# A nanobody against the UPF0235 protein HRbin29_00463

The target is HRbin29_00463, a bacterial protein of the UPF0235 family, of which this sequence may be one domain. The site spans two strands, a turn and a helix.

Target sequence: MVRITLSVTPRASKPRVVWDGAVLRVWVTAPPVDGAANSAALALIAESLEVPRRAVRIAAGATSRRKVLEIDADPGDLARKLERLGP

Starting nanobody: QVQLVESGGALVQPGGSLRLSCAASGFTSEILFLRWYRQAPGKEREWVAGMQVGSPSSSYEDSVKGRFTISRDDARNTVYLQMNSLKPEDTAVYYCNVFSTDEYWGQGTQVTVSS

Here is the predicted structure of the unmutated complex.
């Protein structure tokens, strides 16, 4: 189980995922209402990292600017996948 | 076993500089992520800076960008936080955080910025 810092930007014009070496930054078109932005972000993250949707969750800070993302994946494999999402 | 030992915390005047060190030992698996957190009195622990081992880039909390620099010495398995232009609001206990197969925390080092 890997924990990393997540930043979600709602109401973006296009979906986007960037790993900057420490924070996974995610832009979604969904509004920041009733968890819609967080739910859209988790789906996009799972797709981008090629992991099952159930393998990703927000473990803390769901309403905060910076959140704790928890990913059920091999740490080494995940680190390599994250590098491919670099700017 | 796994140990993280922070050092370098001190009392400094505003505008001063400090370099924190975190010596990592006892790891049997590859170290993947290196981070610094801080906790001010009465506040939640907050992320300050981080990097992925093997990546040339690092990331910083907005309030410390341009003032703080995270780095590492691969040969000595040591993580640093160079802190410049220190402000009273940087006063906190600073914690080293390392991820390999699991997440590990140091005991913290106190930084106090006061005139």
């Amino acid at each position: 189980m890997v924990r990393i810092t997540l930043s979600v930007t709602p109401r973006a014009s296009k979906p986007r995922v960037v790993w900057d070496g420490a924070v996974l930054r995610v832009w979604v078109t969904a509004p920041p209402v009733d968890g819609a932005a967080n739910s859209a972000a988790l789906a996009l993250i799972a797709e981008s990292l090629e992991v099952p949707r159930r393998a990703v969750r927000i473990a803390a800070g769901a309403t905060s600017r910076r959140k704790v993302l928890e990913i059920d994946a091999d740490p080494g494999d995940l680190a390599r996948k994250l590098e491919r999402l670099g700017p | 076993q796994v140990q993280l030992v922070e050092s370098g915390g001190a009392l400094v005047q505003p505008g001063g500089s400090l370099r924190l060190s975190c010596a990592a030992s006892g790891f049997t698996s590859e170290i993947l992520f290196l981070r610094w957190y801080r906790q001010a009195p009465g506040k939640e622990r907050e992320w300050v800076a981080g990097m992925q081992v093997g990546s040339p880039s690092s990331s910083y909390e907005d309030s410390v960008k341009g003032r703080f620099t995270i780095s590492r010495d691969d040969a000595r398995n040591t993580v640093y936080l160079q802190m410049n232009s220190l402000k009273p609001e940087d006063t906190a206990v600073y914690y080293c955080n390392v991820f390999s197969t699991d997440e590990y925390w140091g005991q913290g080092t106190q930084v106090t910025v006061s005139s």

Structures and outcomes alike are computed from predicted complexes, not measured. Numbering is sequential along each chain, with no antibody scheme applied.

Initially, the nanobody's CDR1 lies against the target's helix, Trp19 and Arg3, while CDR2 follows the turn at target Asp20 and Gly21. CDR3 reaches target Val2, Arg3 and Pro75.

## G54S and S58E

This CDR2 pair sharply weakens predicted affinity. Binder Gly54 has no steady contact, Ser58 only grazes target Asp20, and the mutant cannot be placed reliably. Lost glycine flexibility or repulsion between Glu58 and Asp20 could be responsible.

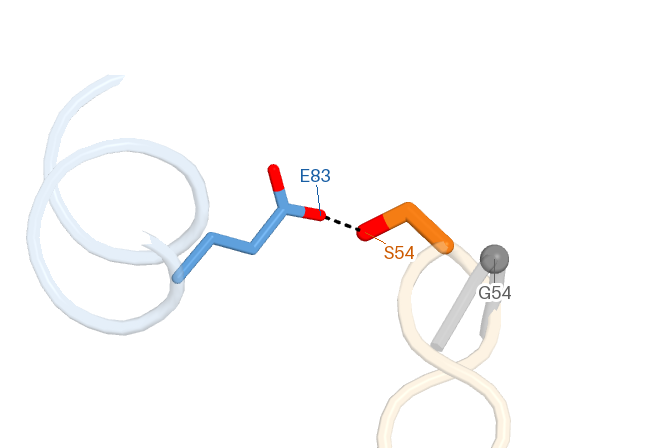
G54S near target Glu83, with the old side chain gray, the new one orange and target residues blue. Here and below, any dashes link polar atoms that lie close in one sampled model; the description keeps to bonds found in a majority of the models.

## R35D

For R35D, in CDR1, the computed call is strongly unfavorable. Binder Arg35 hydrogen-bonds to the backbone of target Arg3, whereas the mutant has no convincing pose. Aspartate is much shorter and cannot donate that bond, which probably explains the loss.

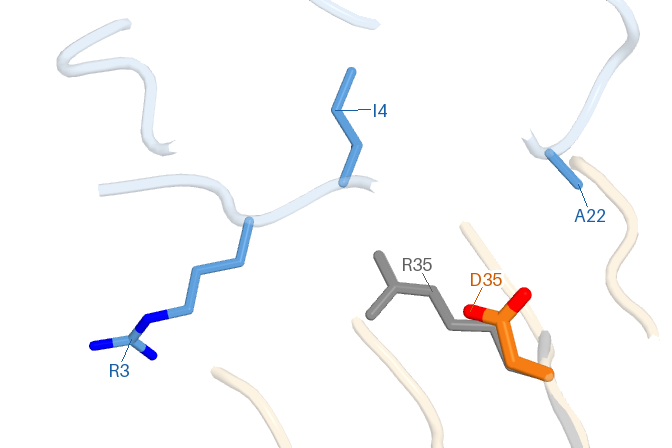
R35D on the earlier pose, with target Arg3, Ile4 and Ala22.

## G54P and S55H

Modeling suggests that these CDR2 replacements loosen binding relative to the working design, still the starting sequence. Neither original residue holds a steady contact, so lost interactions do not explain the uncertain docking. Proline may constrain the loop, but histidine could also contribute.

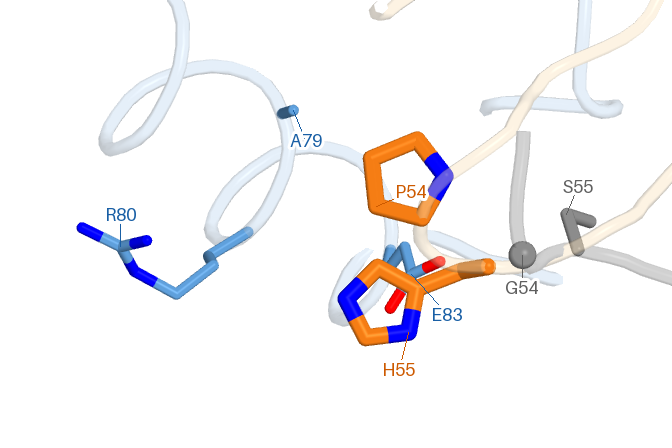
G54P and S55H on the earlier pose, with target Ala79, Arg80 and Glu83.

## F33I and S55K

Together, F33I in CDR1 and S55K in CDR2 greatly reduce predicted affinity. Binder Phe33 packs against target Trp19, Ala79 and Leu82, while Ser55 has no regular partner. No reliable complex emerges. Isoleucine may fill that hydrophobic patch poorly, though the pair cannot establish this.

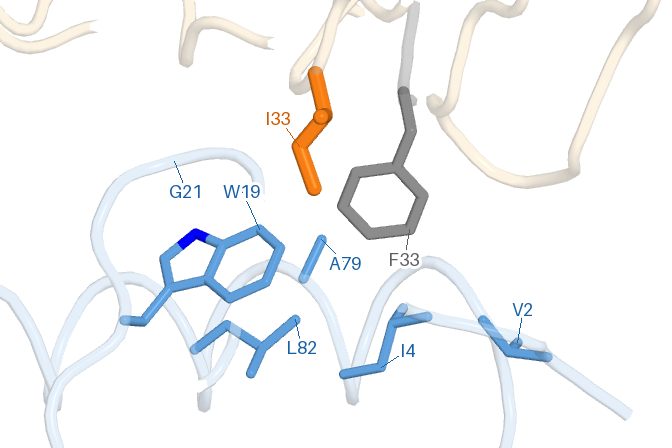
F33I among target Ile4, Trp19, Ala79 and Leu82.

## S55G

The prediction for S55G is strongly unfavorable. Binder Ser55 has no lasting target contact to lose, yet the pose becomes uncertain. Serine may instead help CDR2 hold its shape.

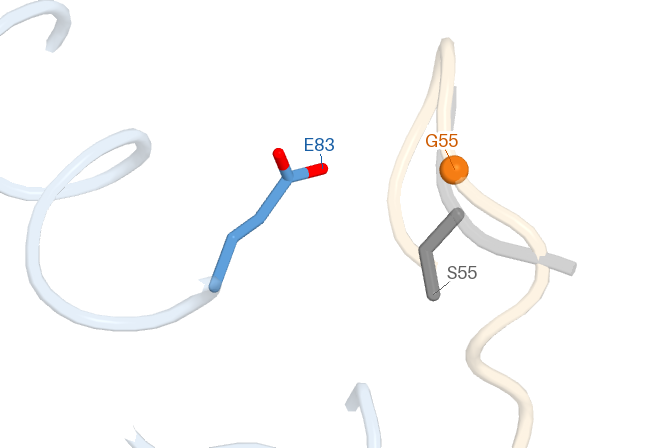
S55G on the earlier pose, near target Glu83.

## S55R

The model suggests that S55R binds far more loosely than the working design. Target Glu83 is nearby, but no dependable pose supports a salt bridge. With both glycine and arginine faring badly, bulk alone seems an unlikely explanation.

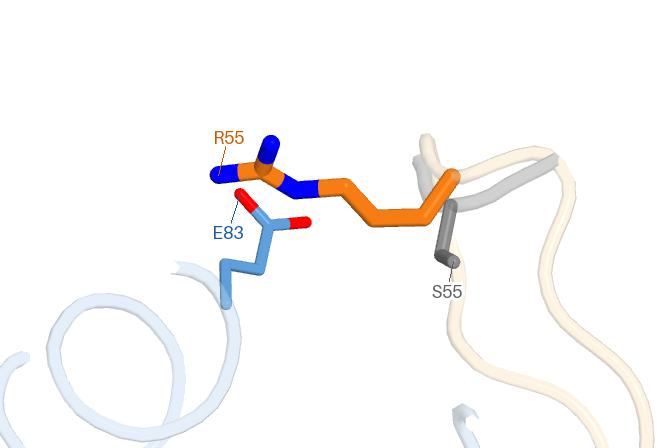
S55R on the earlier pose, near target Glu83.

## G54D and S59L

This CDR2 combination greatly weakens predicted affinity. Binder Ser59 hydrogen-bonds to target Asp20 and Arg25, which a leucine side chain cannot do. That may explain the unresolved docking, although replacing Gly54, which has no steady partner, could also disturb the loop.

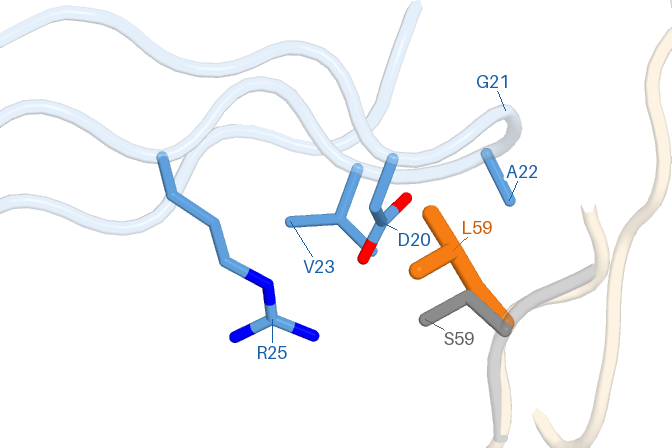
S59L on the earlier pose, with target Asp20, Val23 and Arg25.

## S55K

Taken alone, S55K receives a strongly unfavorable prediction, again without a trustworthy pose. The contacts offer no explanation, but a specific structural role for binder Ser55 fits every replacement so far. Since lysine suffices, the earlier paired loss cannot be pinned on F33I.

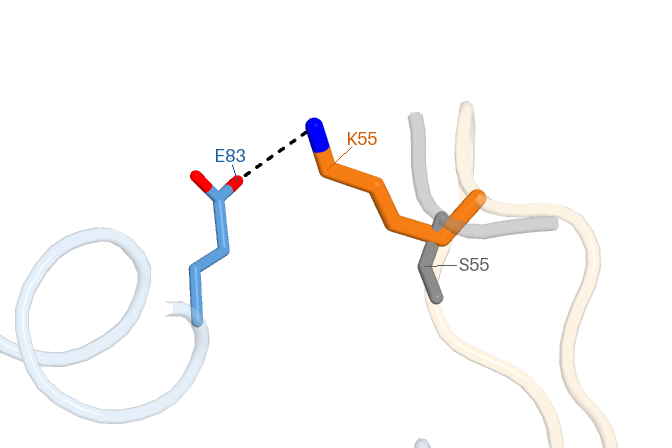
S55K near target Glu83.

## G50W and S59K

These CDR2 replacements are modeled to loosen binding severely. Binder Gly50 just brushes target Ala22, and Ser59 bonds to Asp20 and Arg25. The mutant finds no settled placement. Tryptophan may crowd the turn, or lysine may be too long to reproduce serine's bonds.

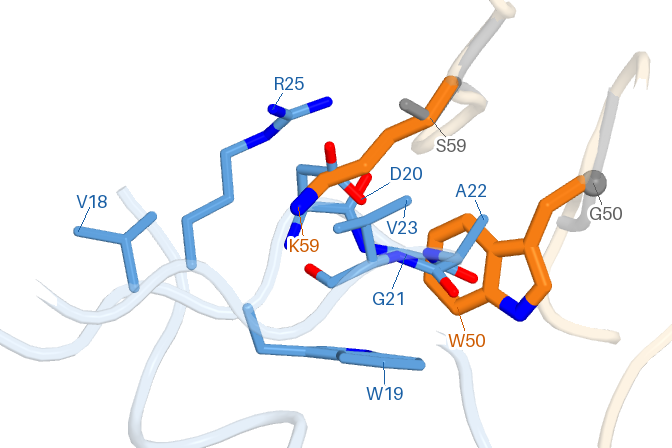
G50W and S59K on the earlier pose, with target Asp20, Ala22 and Arg25.

## Q52K

Q52K, in CDR2, sharply lowers predicted affinity. Binder Gln52 hydrogen-bonds to target Trp19 and the Ala79 backbone, pairs backbone to backbone with Gly21, and packs against Gly21 and Glu83. With lysine the pose is unreliable, perhaps because a long, charged side chain unable to accept hydrogen bonds suits this niche poorly.

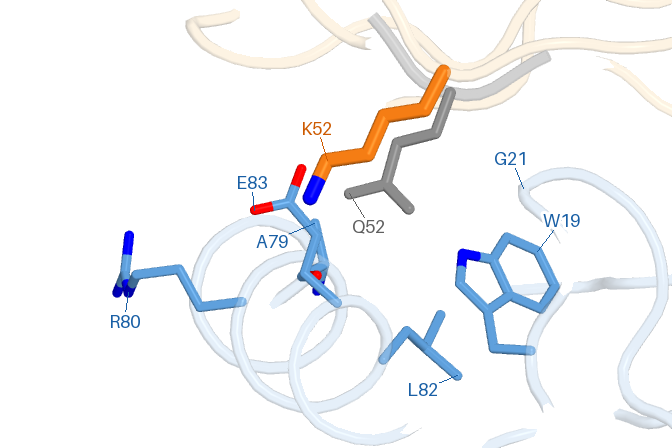
Q52K on the earlier pose, with target Trp19, Gly21, Ala79 and Glu83.

## S57R and F99L

The computed call on this pair is favorable, and it becomes the working design. In CDR2, Ser57's hydrogen bond to the target Asp20 backbone gives way to Arg57 packing against Asp20 and Pro87. In CDR3, Leu99 keeps Phe99's contact with target Val2 but loses Pro75.

Meanwhile, binder Leu32 gains target Gly76, and Phe33 gains Ile4. Arginine's reach and a closer seating of CDR1 may both help, but neither replacement can take sole credit.

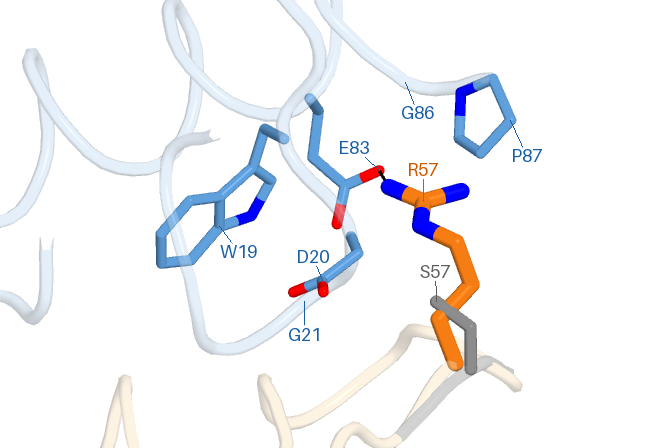
S57R with target Trp19, Asp20, Glu83 and Pro87.

## R35K and S58V

Against the new working design, this mutant is modeled to bind far more loosely, with no credible pose. Lysine preserves the CDR1 charge but may miss Arg35's bond to the target Arg3 backbone. Ser58 barely reaches Asp20, yet a branched valine could distort CDR2, so the cause remains open.

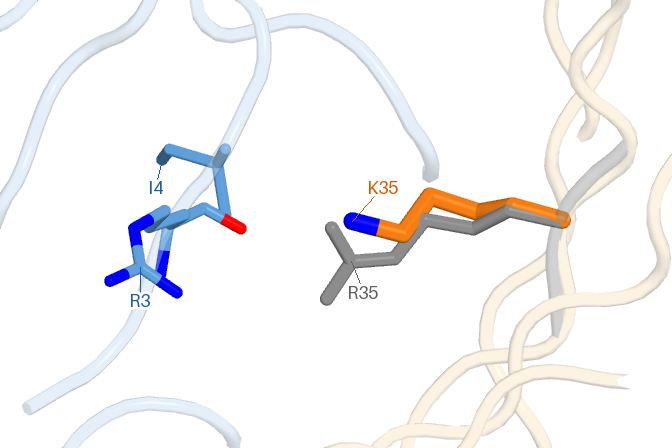
R35K on the earlier pose, with target Arg3 and Ile4.

## G50Y and R57Q

These CDR2 replacements greatly weaken predicted affinity and leave the docking uncertain. Binder Gly50 skims target Gly21 and Ala22, so tyrosine, like tryptophan, may not fit. Glutamine could also lose Arg57's packing against Asp20 and Pro87.

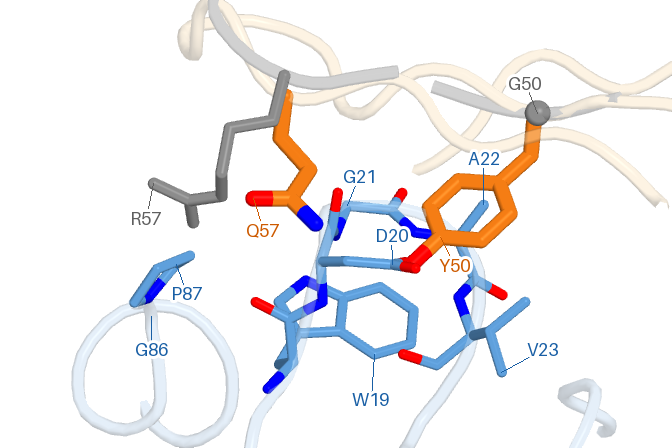
G50Y and R57Q on the earlier pose, with target Asp20, Gly21, Ala22 and Pro87.

## L32Y

L32Y, in CDR1, earns a favorable prediction and joins the working design. Binder Tyr32 packs against the same target residues as leucine: Pro75, Gly76 and Ala79. No new partner explains the gain, but a broad ring plausibly covers these small helix residues better.

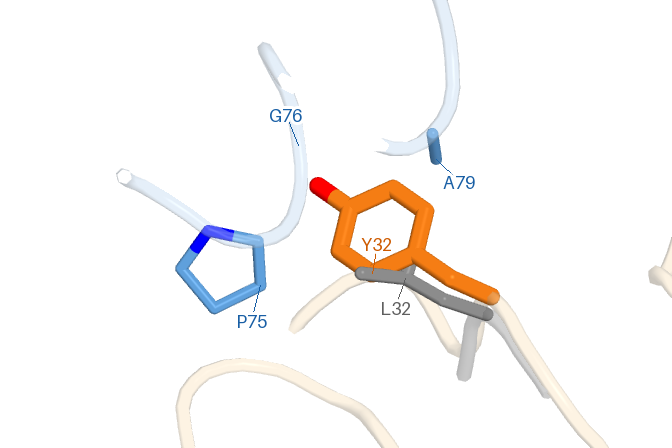
L32Y against target Pro75, Gly76 and Ala79.

## Q52S and T101R

The modeled complex suggests that this pair tightens binding, and both replacements carry forward. In CDR2, Ser52 retains Gln52's bond to target Trp19 and its packing and backbone pairing with Gly21. It exchanges the Ala79 backbone bond for another to the Gly21 backbone, while binder Arg57 gains one to the Trp19 backbone.

In CDR3, Thr101 grazes target Pro75, and Arg101 only brushes Asp74 and Pro75. A compact serine may seat CDR2 more snugly, though attraction between Arg101 and Asp74 could also contribute.

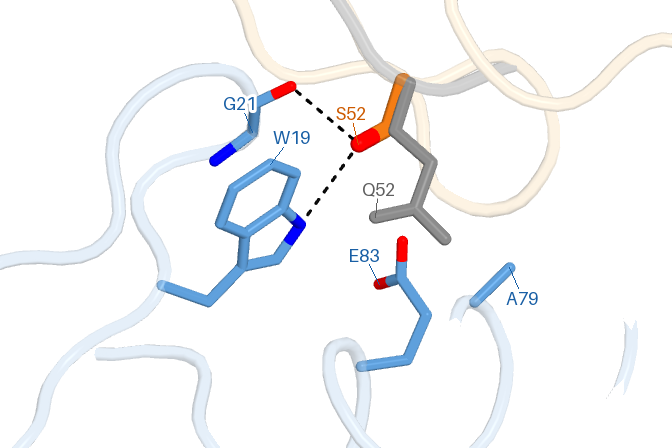
Q52S with target Trp19, Gly21, Ala79 and Glu83.

## F33N and L99V

This combination sharply reduces predicted affinity and yields no dependable pose. In CDR1, polar asparagine replaces the ring contacting target Ile4, Trp19, Ala79 and Leu82. In CDR3, valine shortens the side chain touching target Val2. Either could weaken the hydrophobic packing.

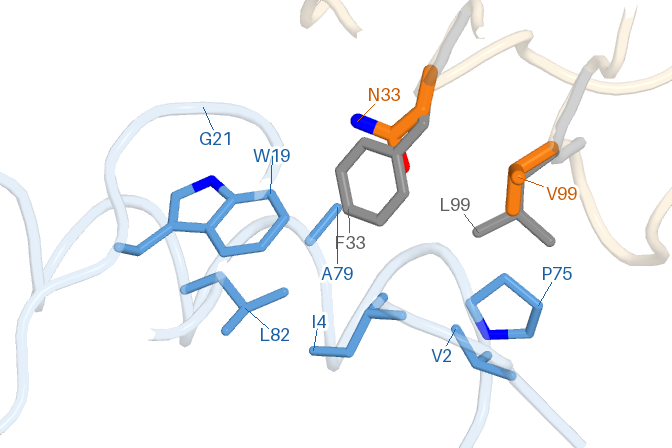
F33N and L99V on the earlier pose, with target Val2, Ile4, Trp19 and Leu82.

## F33S and S59K

The computed call here is strongly unfavorable, and the nanobody docks differently. In CDR1, Ser33 touches target Pro87 instead of Phe33's hydrophobic patch. In CDR2, Lys59 trades Ser59's Asp20 bond for one to the Glu83 backbone and packing against Pro87. These contacts apparently cannot compensate for the two lost anchors.

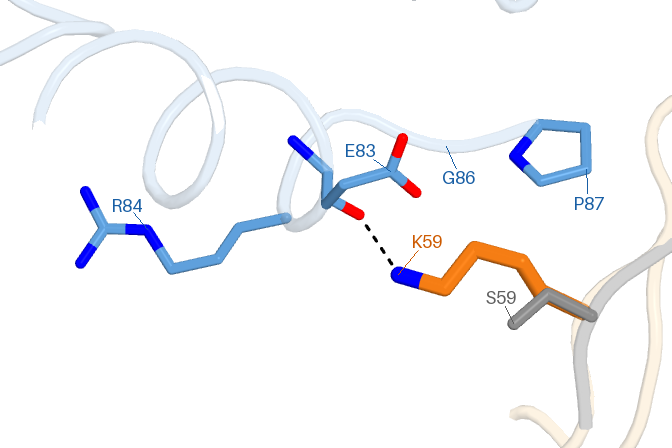
S59K with the old binder laid onto the new pose, near target Glu83, Arg84, Gly86 and Pro87.

## The resulting design

The best design combines L32Y, Q52S, S57R, F99L and T101R. Its interface is confidently modeled, and its predicted binding is far better than at the start.

Final nanobody: QVQLVESGGALVQPGGSLRLSCAASGFTSEIYFLRWYRQAPGKEREWVAGMSVGSPRSSYEDSVKGRFTISRDDARNTVYLQMNSLKPEDTAVYYCNVLSRDEYWGQGTQVTVSS

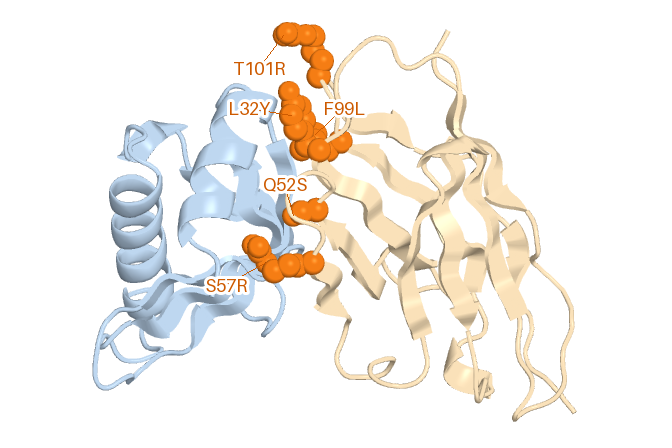
The final complex, with the target pale blue, the binder pale orange and changed side chains as orange spheres.

## What this target wants

The predictions favor aromatic residues in CDR1: Tyr32 over target Pro75, Gly76 and Ala79, and Phe33 against Ile4, Trp19, Ala79 and Leu82. Binder Leu99 adds hydrophobic contact with target Val2, and framework Trp47 covers Thr5, Ala22 and Val23. Arg35 supplies a long hydrogen-bond donor to the target Arg3 backbone.

Along the turn, the models favor small polar residues, with binder Ser52 bonding to target Trp19 and Gly21, and Ser59 to Asp20. The longer Arg57 reaches the Trp19 backbone and, in the final model, forms a salt bridge with Glu83. Binder Glu103 and Asp62 pair with target Arg3 and Arg66, although these positions were never varied.

The predictions argue against aspartate at binder position 35, lysine at 52, and replacing Ser55, despite its lack of steady contacts. They also discourage shrinking Phe33, putting aromatics at Gly50, or altering Gly54, Ser58 or Ser59, but that evidence comes only from paired replacements.